# Fitting a helical minibinder to a plastocyanin/azurin family protein

How do you get helices to grip a site made of loops and strands, where greasy side chains sit right beside polar and acidic ones? The binder has to cover the nonpolar surface without leaving polar groups buried and unpaired. The target here is a plastocyanin/azurin family copper-binding protein from Aliamphritea, and the binder has 75 residues.

Target sequence: MKISLMLVVVMGLAGVNSFAQEYEIGQKNKEFTVKELTVRVGDKMTFTNQDPFFHNIYSLSESQSFDLGSYPKGNQRSVVAEKPGTLTVECAIHPNMQMTIHVEE

Starting binder: QNNFNYIMEELRDIFETLREMFKDDERMGRAVEEAARRFEGMEDPREARRVAALLIRVLIELRRLEREEEAEEAQ

The target's loops present Pro52, Phe53, Phe54, Leu60, Ala92, Ile93, His94 and Pro95, while its strands supply Tyr58, Asp67, Ser70 and Glu90. The binder meets them with helices 1 and 3. All structures and effects here come from computer predictions, and none is measured.

## Ile7Trp/Ile56Lys/Ile60Thr/Arg63Asp

Compared with the starting binder, this combination is predicted to reduce affinity sharply, and no reliable pose emerges. The three isoleucines originally cover target Phe54, Ile93 and the Tyr58/Asp67/Ala92 patch, while binder Arg63 pairs with target Glu90. Putting charge against nonpolar surface and an acid near an acid could both hurt, but their effects can't be separated. The starting binder stays.

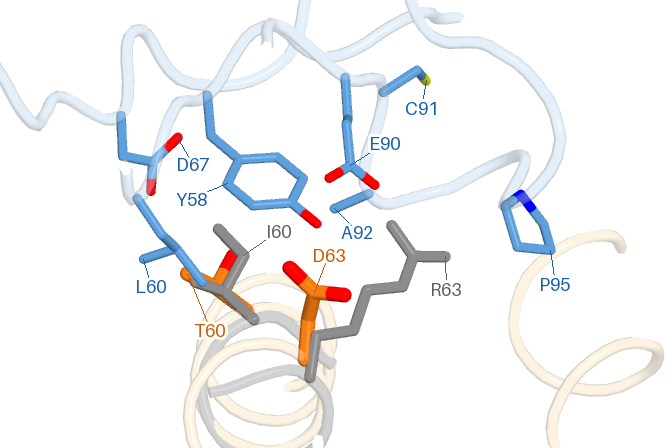
Arg63Asp and Ile60Thr laid onto the earlier pose near target Tyr58, Glu90 and Ala92, with old side chains gray, new ones orange and target residues blue. Throughout, dashed lines are the polar contacts of just the one model drawn; the text counts only contacts that most of the models share.

## Glu10Asp/Ile60Gln/Arg63Glu

This variant's affinity is estimated to be far below that of the starting binder, which stays. Binder Glu10 lies against target Phe54 and Ile93 and hydrogen-bonds to Ser70, a reach that the shorter aspartate may lack. Position 60 also turns polar and position 63 acidic, but without a dependable pose these are only suspects.

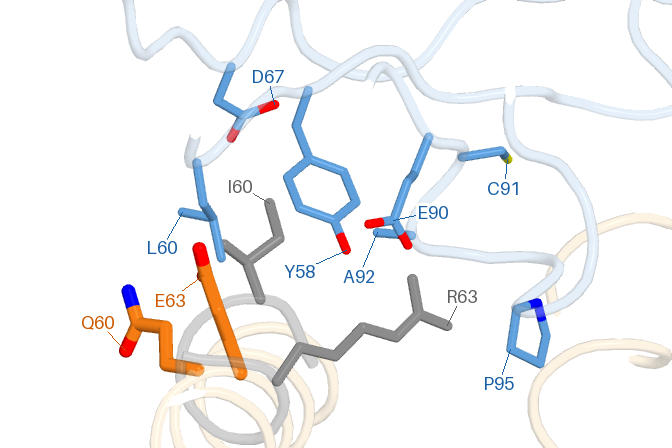
Arg63Glu and Ile60Gln laid onto the earlier pose near target Tyr58, Asp67 and Glu90.

## Glu10Ser/Arg49His/Leu59Trp

For these mutations, the predicted binding verdict is strongly unfavorable, so none is kept. The model cannot place the binder with confidence. Serine offers little to cover target Phe54 and Ile93, histidine may miss Arg49's hydrogen bonds to target Ser70, and tryptophan could crowd target Ala92.

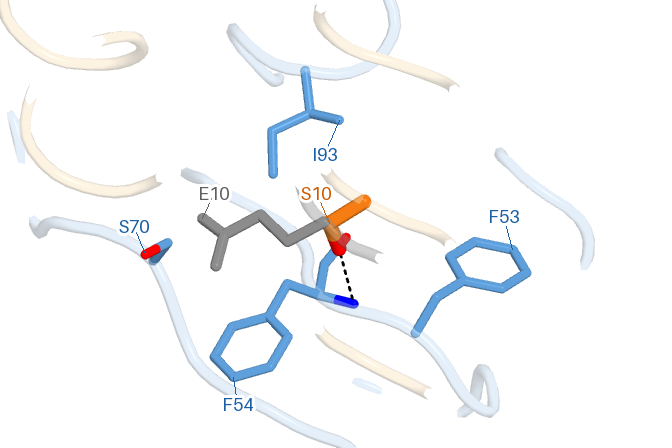
Glu10Ser beside target Phe53, Phe54, Ser70 and Ile93.

## Glu10Trp

With Glu10Trp, predicted affinity goes up, making this the best design so far. The new ring in helix 1 lies against target Phe54, Ser70 and Ile93, and binder Ile56 gains contact with target Ala92. A broad nonpolar face probably suits this spot better than a carboxylate. The gain comes despite losing the hydrogen bonds from binder positions 10 and 13 to target Ser70 and His94, respectively.

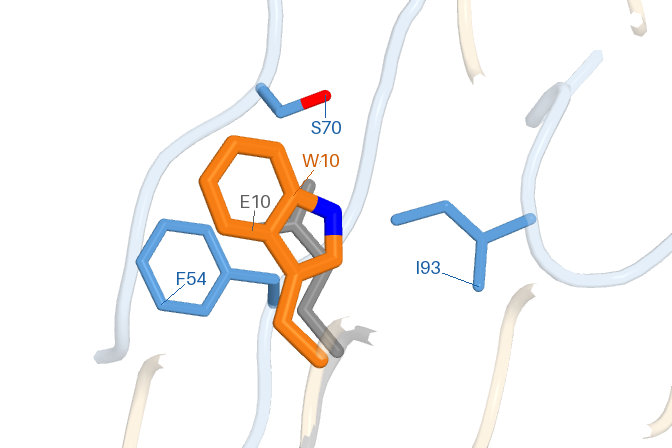
Glu10Trp among target Phe54, Ser70 and Ile93.

## Ile56Val/Leu59Gly/Arg63Tyr/Arg64Leu

Against the best design so far, this binder shows a large predicted loss of affinity and is dropped. No credible pose remains. Valine trims the side chain covering target Ala92 and Ile93, glycine may loosen helix 3, and tyrosine cannot form Arg63's salt bridge to target Glu90. Position 64, beside target Leu60, loses its charge too, so blame can't be assigned.

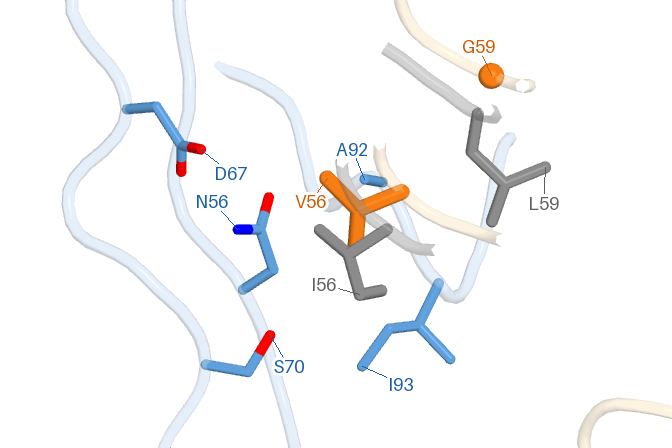
Ile56Val and Leu59Gly laid onto the earlier pose near target Asn56, Ala92 and Ile93.

## Arg67Tyr

With Arg67Tyr, the complex is expected to form about as readily, and the mutation is not kept. Tyrosine preserves the contact from helix 3 to target Leu60 and adds a hydrogen bond to Glu90. Binder Tyr6 also gains contacts, while Arg63 leaves target Tyr58. Extra contacts need not mean a better prediction.

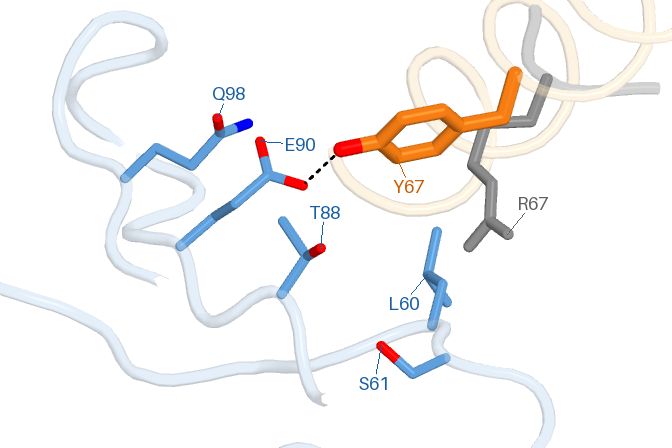
Arg67Tyr near target Leu60 and Glu90.

## Asp13Gly

Asp13Gly is predicted to reduce affinity greatly relative to the best design so far, so aspartate stays. It only grazes target Phe53, Ile93 and His94, and glycine grazes just Ile93. That seems too little to explain the drop. Glycine may destabilize helix 1 and shift the binder, which would fit binder Arg63 losing touch with target Tyr58 and Leu60.

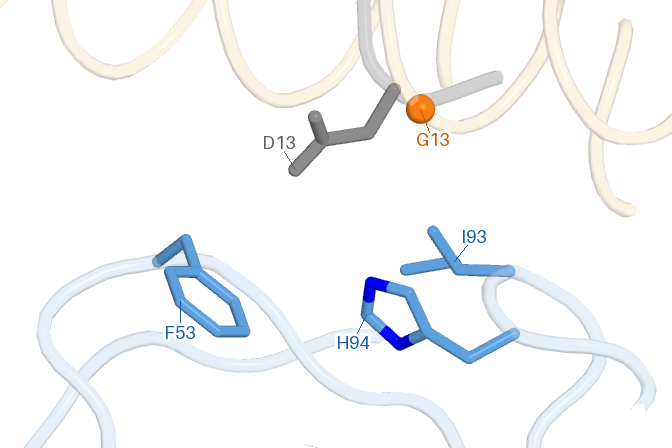
Asp13Gly near target Phe53, Ile93 and His94.

## Glu9Val/Asp13Met/Thr17Phe/Arg67Ile

This variant's affinity is estimated to be much lower, and it is set aside with no trustworthy pose. Binder Glu9 and Asp13 only brush the target loops, Thr17 hydrogen-bonds to the target Ile93 backbone and touches Pro95, and Arg67 meets target Leu60. All four become hydrophobic. Phenylalanine may be too bulky at 17, though nothing isolates it.

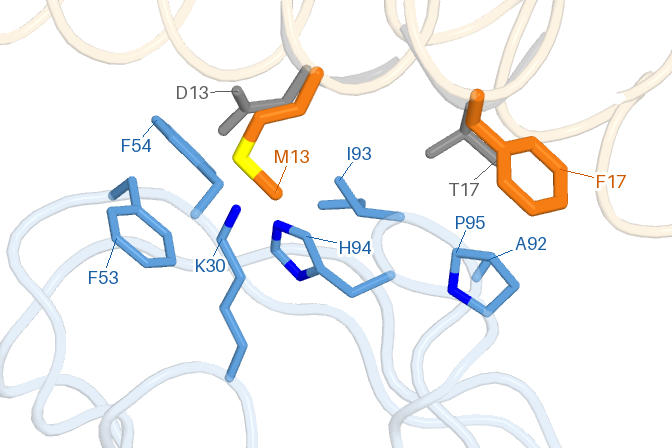
Thr17Phe and Asp13Met laid onto the earlier pose near target Ile93, His94 and Pro95.

## Leu59Ala

The computed verdict on Leu59Ala is heavily unfavorable, and leucine is retained. It barely reaches target Ala92, and alanine makes no lasting contact. Binder Arg63 loses target Tyr58 and Leu60, while Asp13 regains its hydrogen bond to target His94. Leucine may help seat helix 3 in this design, since its direct contact explains little.

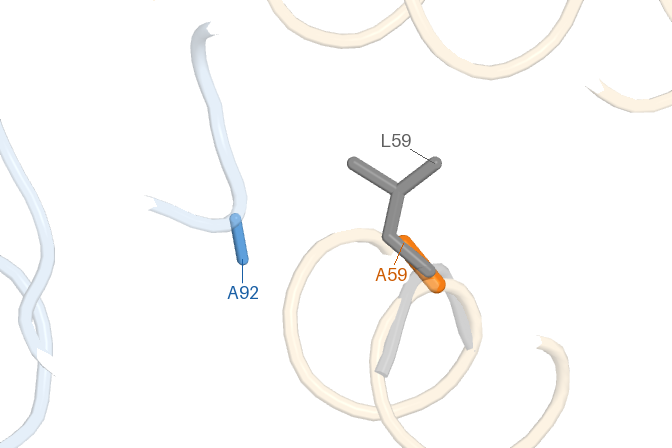
Leu59Ala near target Ala92.

## Asn5Pro/Trp10Met/Thr17Val/Arg49Lys

With these mutations, affinity will probably increase, and all four enter the best design so far. Binder Met10 still covers target Phe54 and Ile93, and Val17 keeps target Pro95 while giving up threonine's hydrogen bond. Lys49 just brushes target Phe54, where arginine no longer had a steady contact, and Pro5 stays off the target.

Binder Asn3 now reaches target Phe54, and Tyr6 adds target Pro52 and Phe53, although helix 3 sheds some contacts. Helix 1 may sit better, but no single mutation can take the credit.

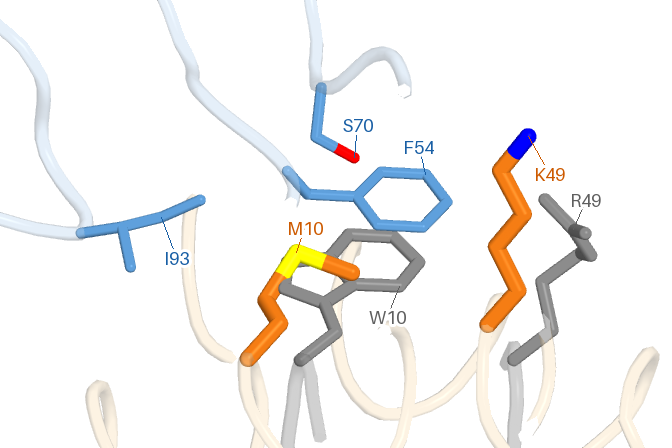
Trp10Met and Arg49Lys near target Phe54, Ser70 and Ile93.

## Tyr6Pro/Glu43Arg/Ala53Asp

Next to the best design so far, this binder shows essentially no change in predicted affinity and is not adopted. Proline keeps only target Phe54 from tyrosine's contacts, and loop position 43 stays clear of the target. Binder Asp53 and Lys49 both gain hydrogen bonds to target Ser70, so gains and losses may cancel.

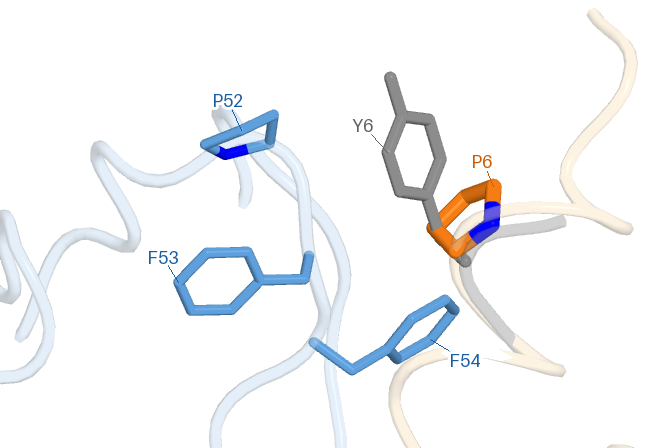
Tyr6Pro beside target Pro52, Phe53 and Phe54.

## Arg64Glu

With Arg64Glu, the complex is predicted to form far less readily, so arginine stays. Both side chains rest on target Leu60, and the contacts don't explain the result. Charge is a plausible cause, because this stretch of helix 3 faces a region containing target Asp67 and Glu90.

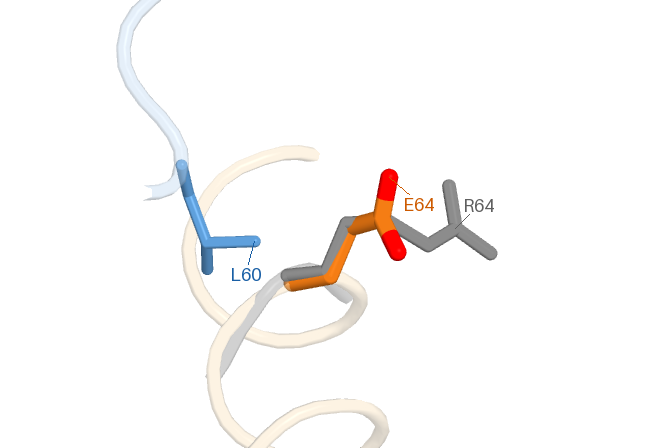
Arg64Glu beside target Leu60.

## Glu26Pro/Ala53Asp/Leu59Ala

This trio is predicted to enhance affinity and becomes the best design so far. Binder Asp53 and Lys49 hydrogen-bond to target Ser70, whose exposed hydroxyl suits polar partners, and Met10 now touches it too. Neither Pro26 in helix 2 nor Ala59 holds a target contact.

Leu59Ala was very costly alone in an earlier design, so its effect apparently depends on its surroundings. The Ser70 bonds are an appealing explanation for the gain, but they also appeared in a neutral variant.

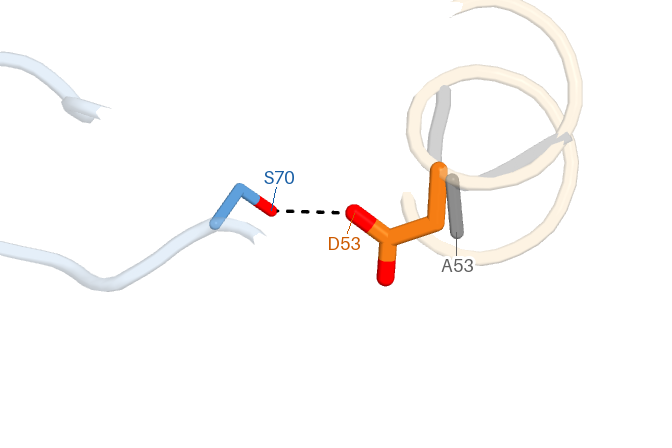
Ala53Asp beside target Ser70.

## Tyr6Glu

The Tyr6Glu variant's affinity is estimated to be close to that of the best design so far, which keeps tyrosine. Glutamate holds on to target Phe54 but loses Pro52 and Phe53. The ring's extra coverage therefore seems dispensable.

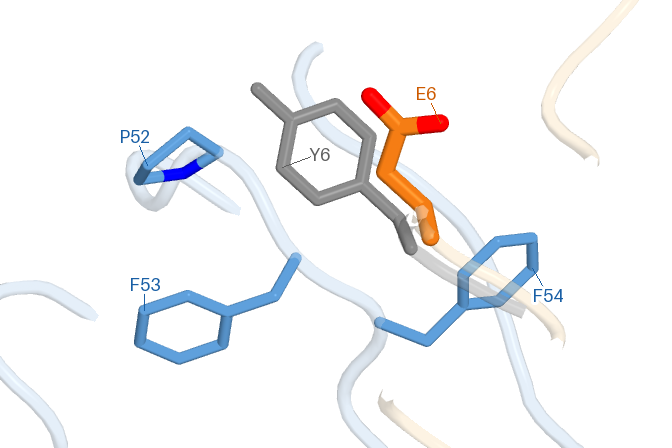
Tyr6Glu beside target Pro52, Phe53 and Phe54.

## Tyr6Phe/Glu9Ala/Met10Tyr/Lys49Asn

Here the predicted verdict is strongly unfavorable, and nothing carries forward. Binder Tyr10 touches the same residues as methionine, but Phe6 keeps only target Phe54 and Ala9 loses target Phe53. Asn49 gives up lysine's packing and its hydrogen bonds to target Ser70, perhaps because it is too short. Binder Asn3, Ile7 and Val17 also lose contact, so the damage is spread out.

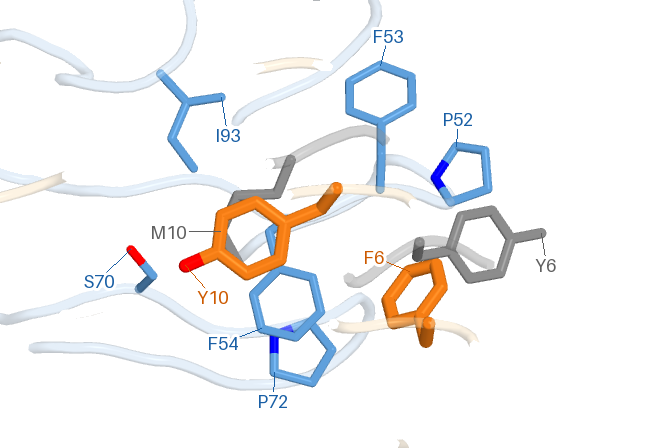
Met10Tyr and Tyr6Phe near target Phe54, Ser70 and Ile93.

## Ile7Asn/Ile56Leu/Ile60Val

With these mutations, affinity will probably decrease, and the isoleucines stay. Binder Asn7 hardly reaches target Phe54. Leu56 trades target Ile93 for Asn56, Ser70 and Ala92, while Val60 keeps target Tyr58 but loses Asp67 and Ala92. Even conservative swaps can rearrange packing, though the cost may come from any of the three.

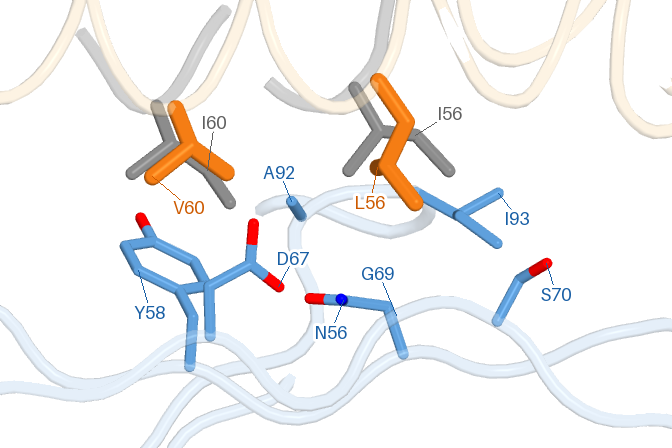
Ile60Val and Ile56Leu near target Asn56, Tyr58, Asp67, Ala92 and Ile93.

## What this target wants from a binder

The overall best design carries Asn5Pro/Glu10Met/Thr17Val/Glu26Pro/Arg49Lys/Ala53Asp/Leu59Ala. It has a confidently modelled interface and is predicted to bind far better than the starting binder.

Final binder: QNNFPYIMEMLRDIFEVLREMFKDDPRMGRAVEEAARRFEGMEDPREAKRVADLLIRVAIELRRLEREEEAEEAQ

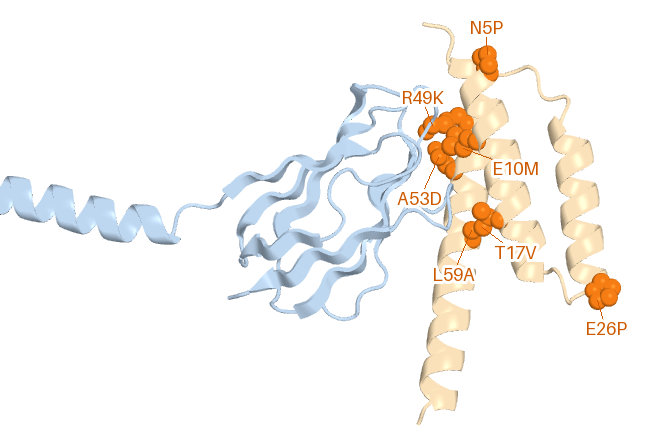
The whole final complex, with the target pale blue, the binder pale orange and side chains that differ from the start as orange spheres.

The predictions favor a large, mostly nonpolar side chain, tryptophan or methionine, at binder position 10 over target Phe54 and Ile93. Around it, isoleucines at 7, 56 and 60 cover target Phe54, Ile93 and the Tyr58/Ala92 patch, and Val17 meets target Pro95. Those isoleucines are changed only in groups, but every such group fares worse.

At target Ser70, the favored design uses hydrogen bonds from binder Lys49 and Asp53. Near target Leu60 and Glu90, it keeps arginines at 63, 64 and 67, with Arg67 supplying the final salt bridge. Positions 6 and 67 tolerate some change.

The predictions argue against glutamate at 64, glycine at 13 and, less directly, acids at 63. Alanine at 59 needs testing in each new design, since its predicted effect seems to depend on the rest of the binder.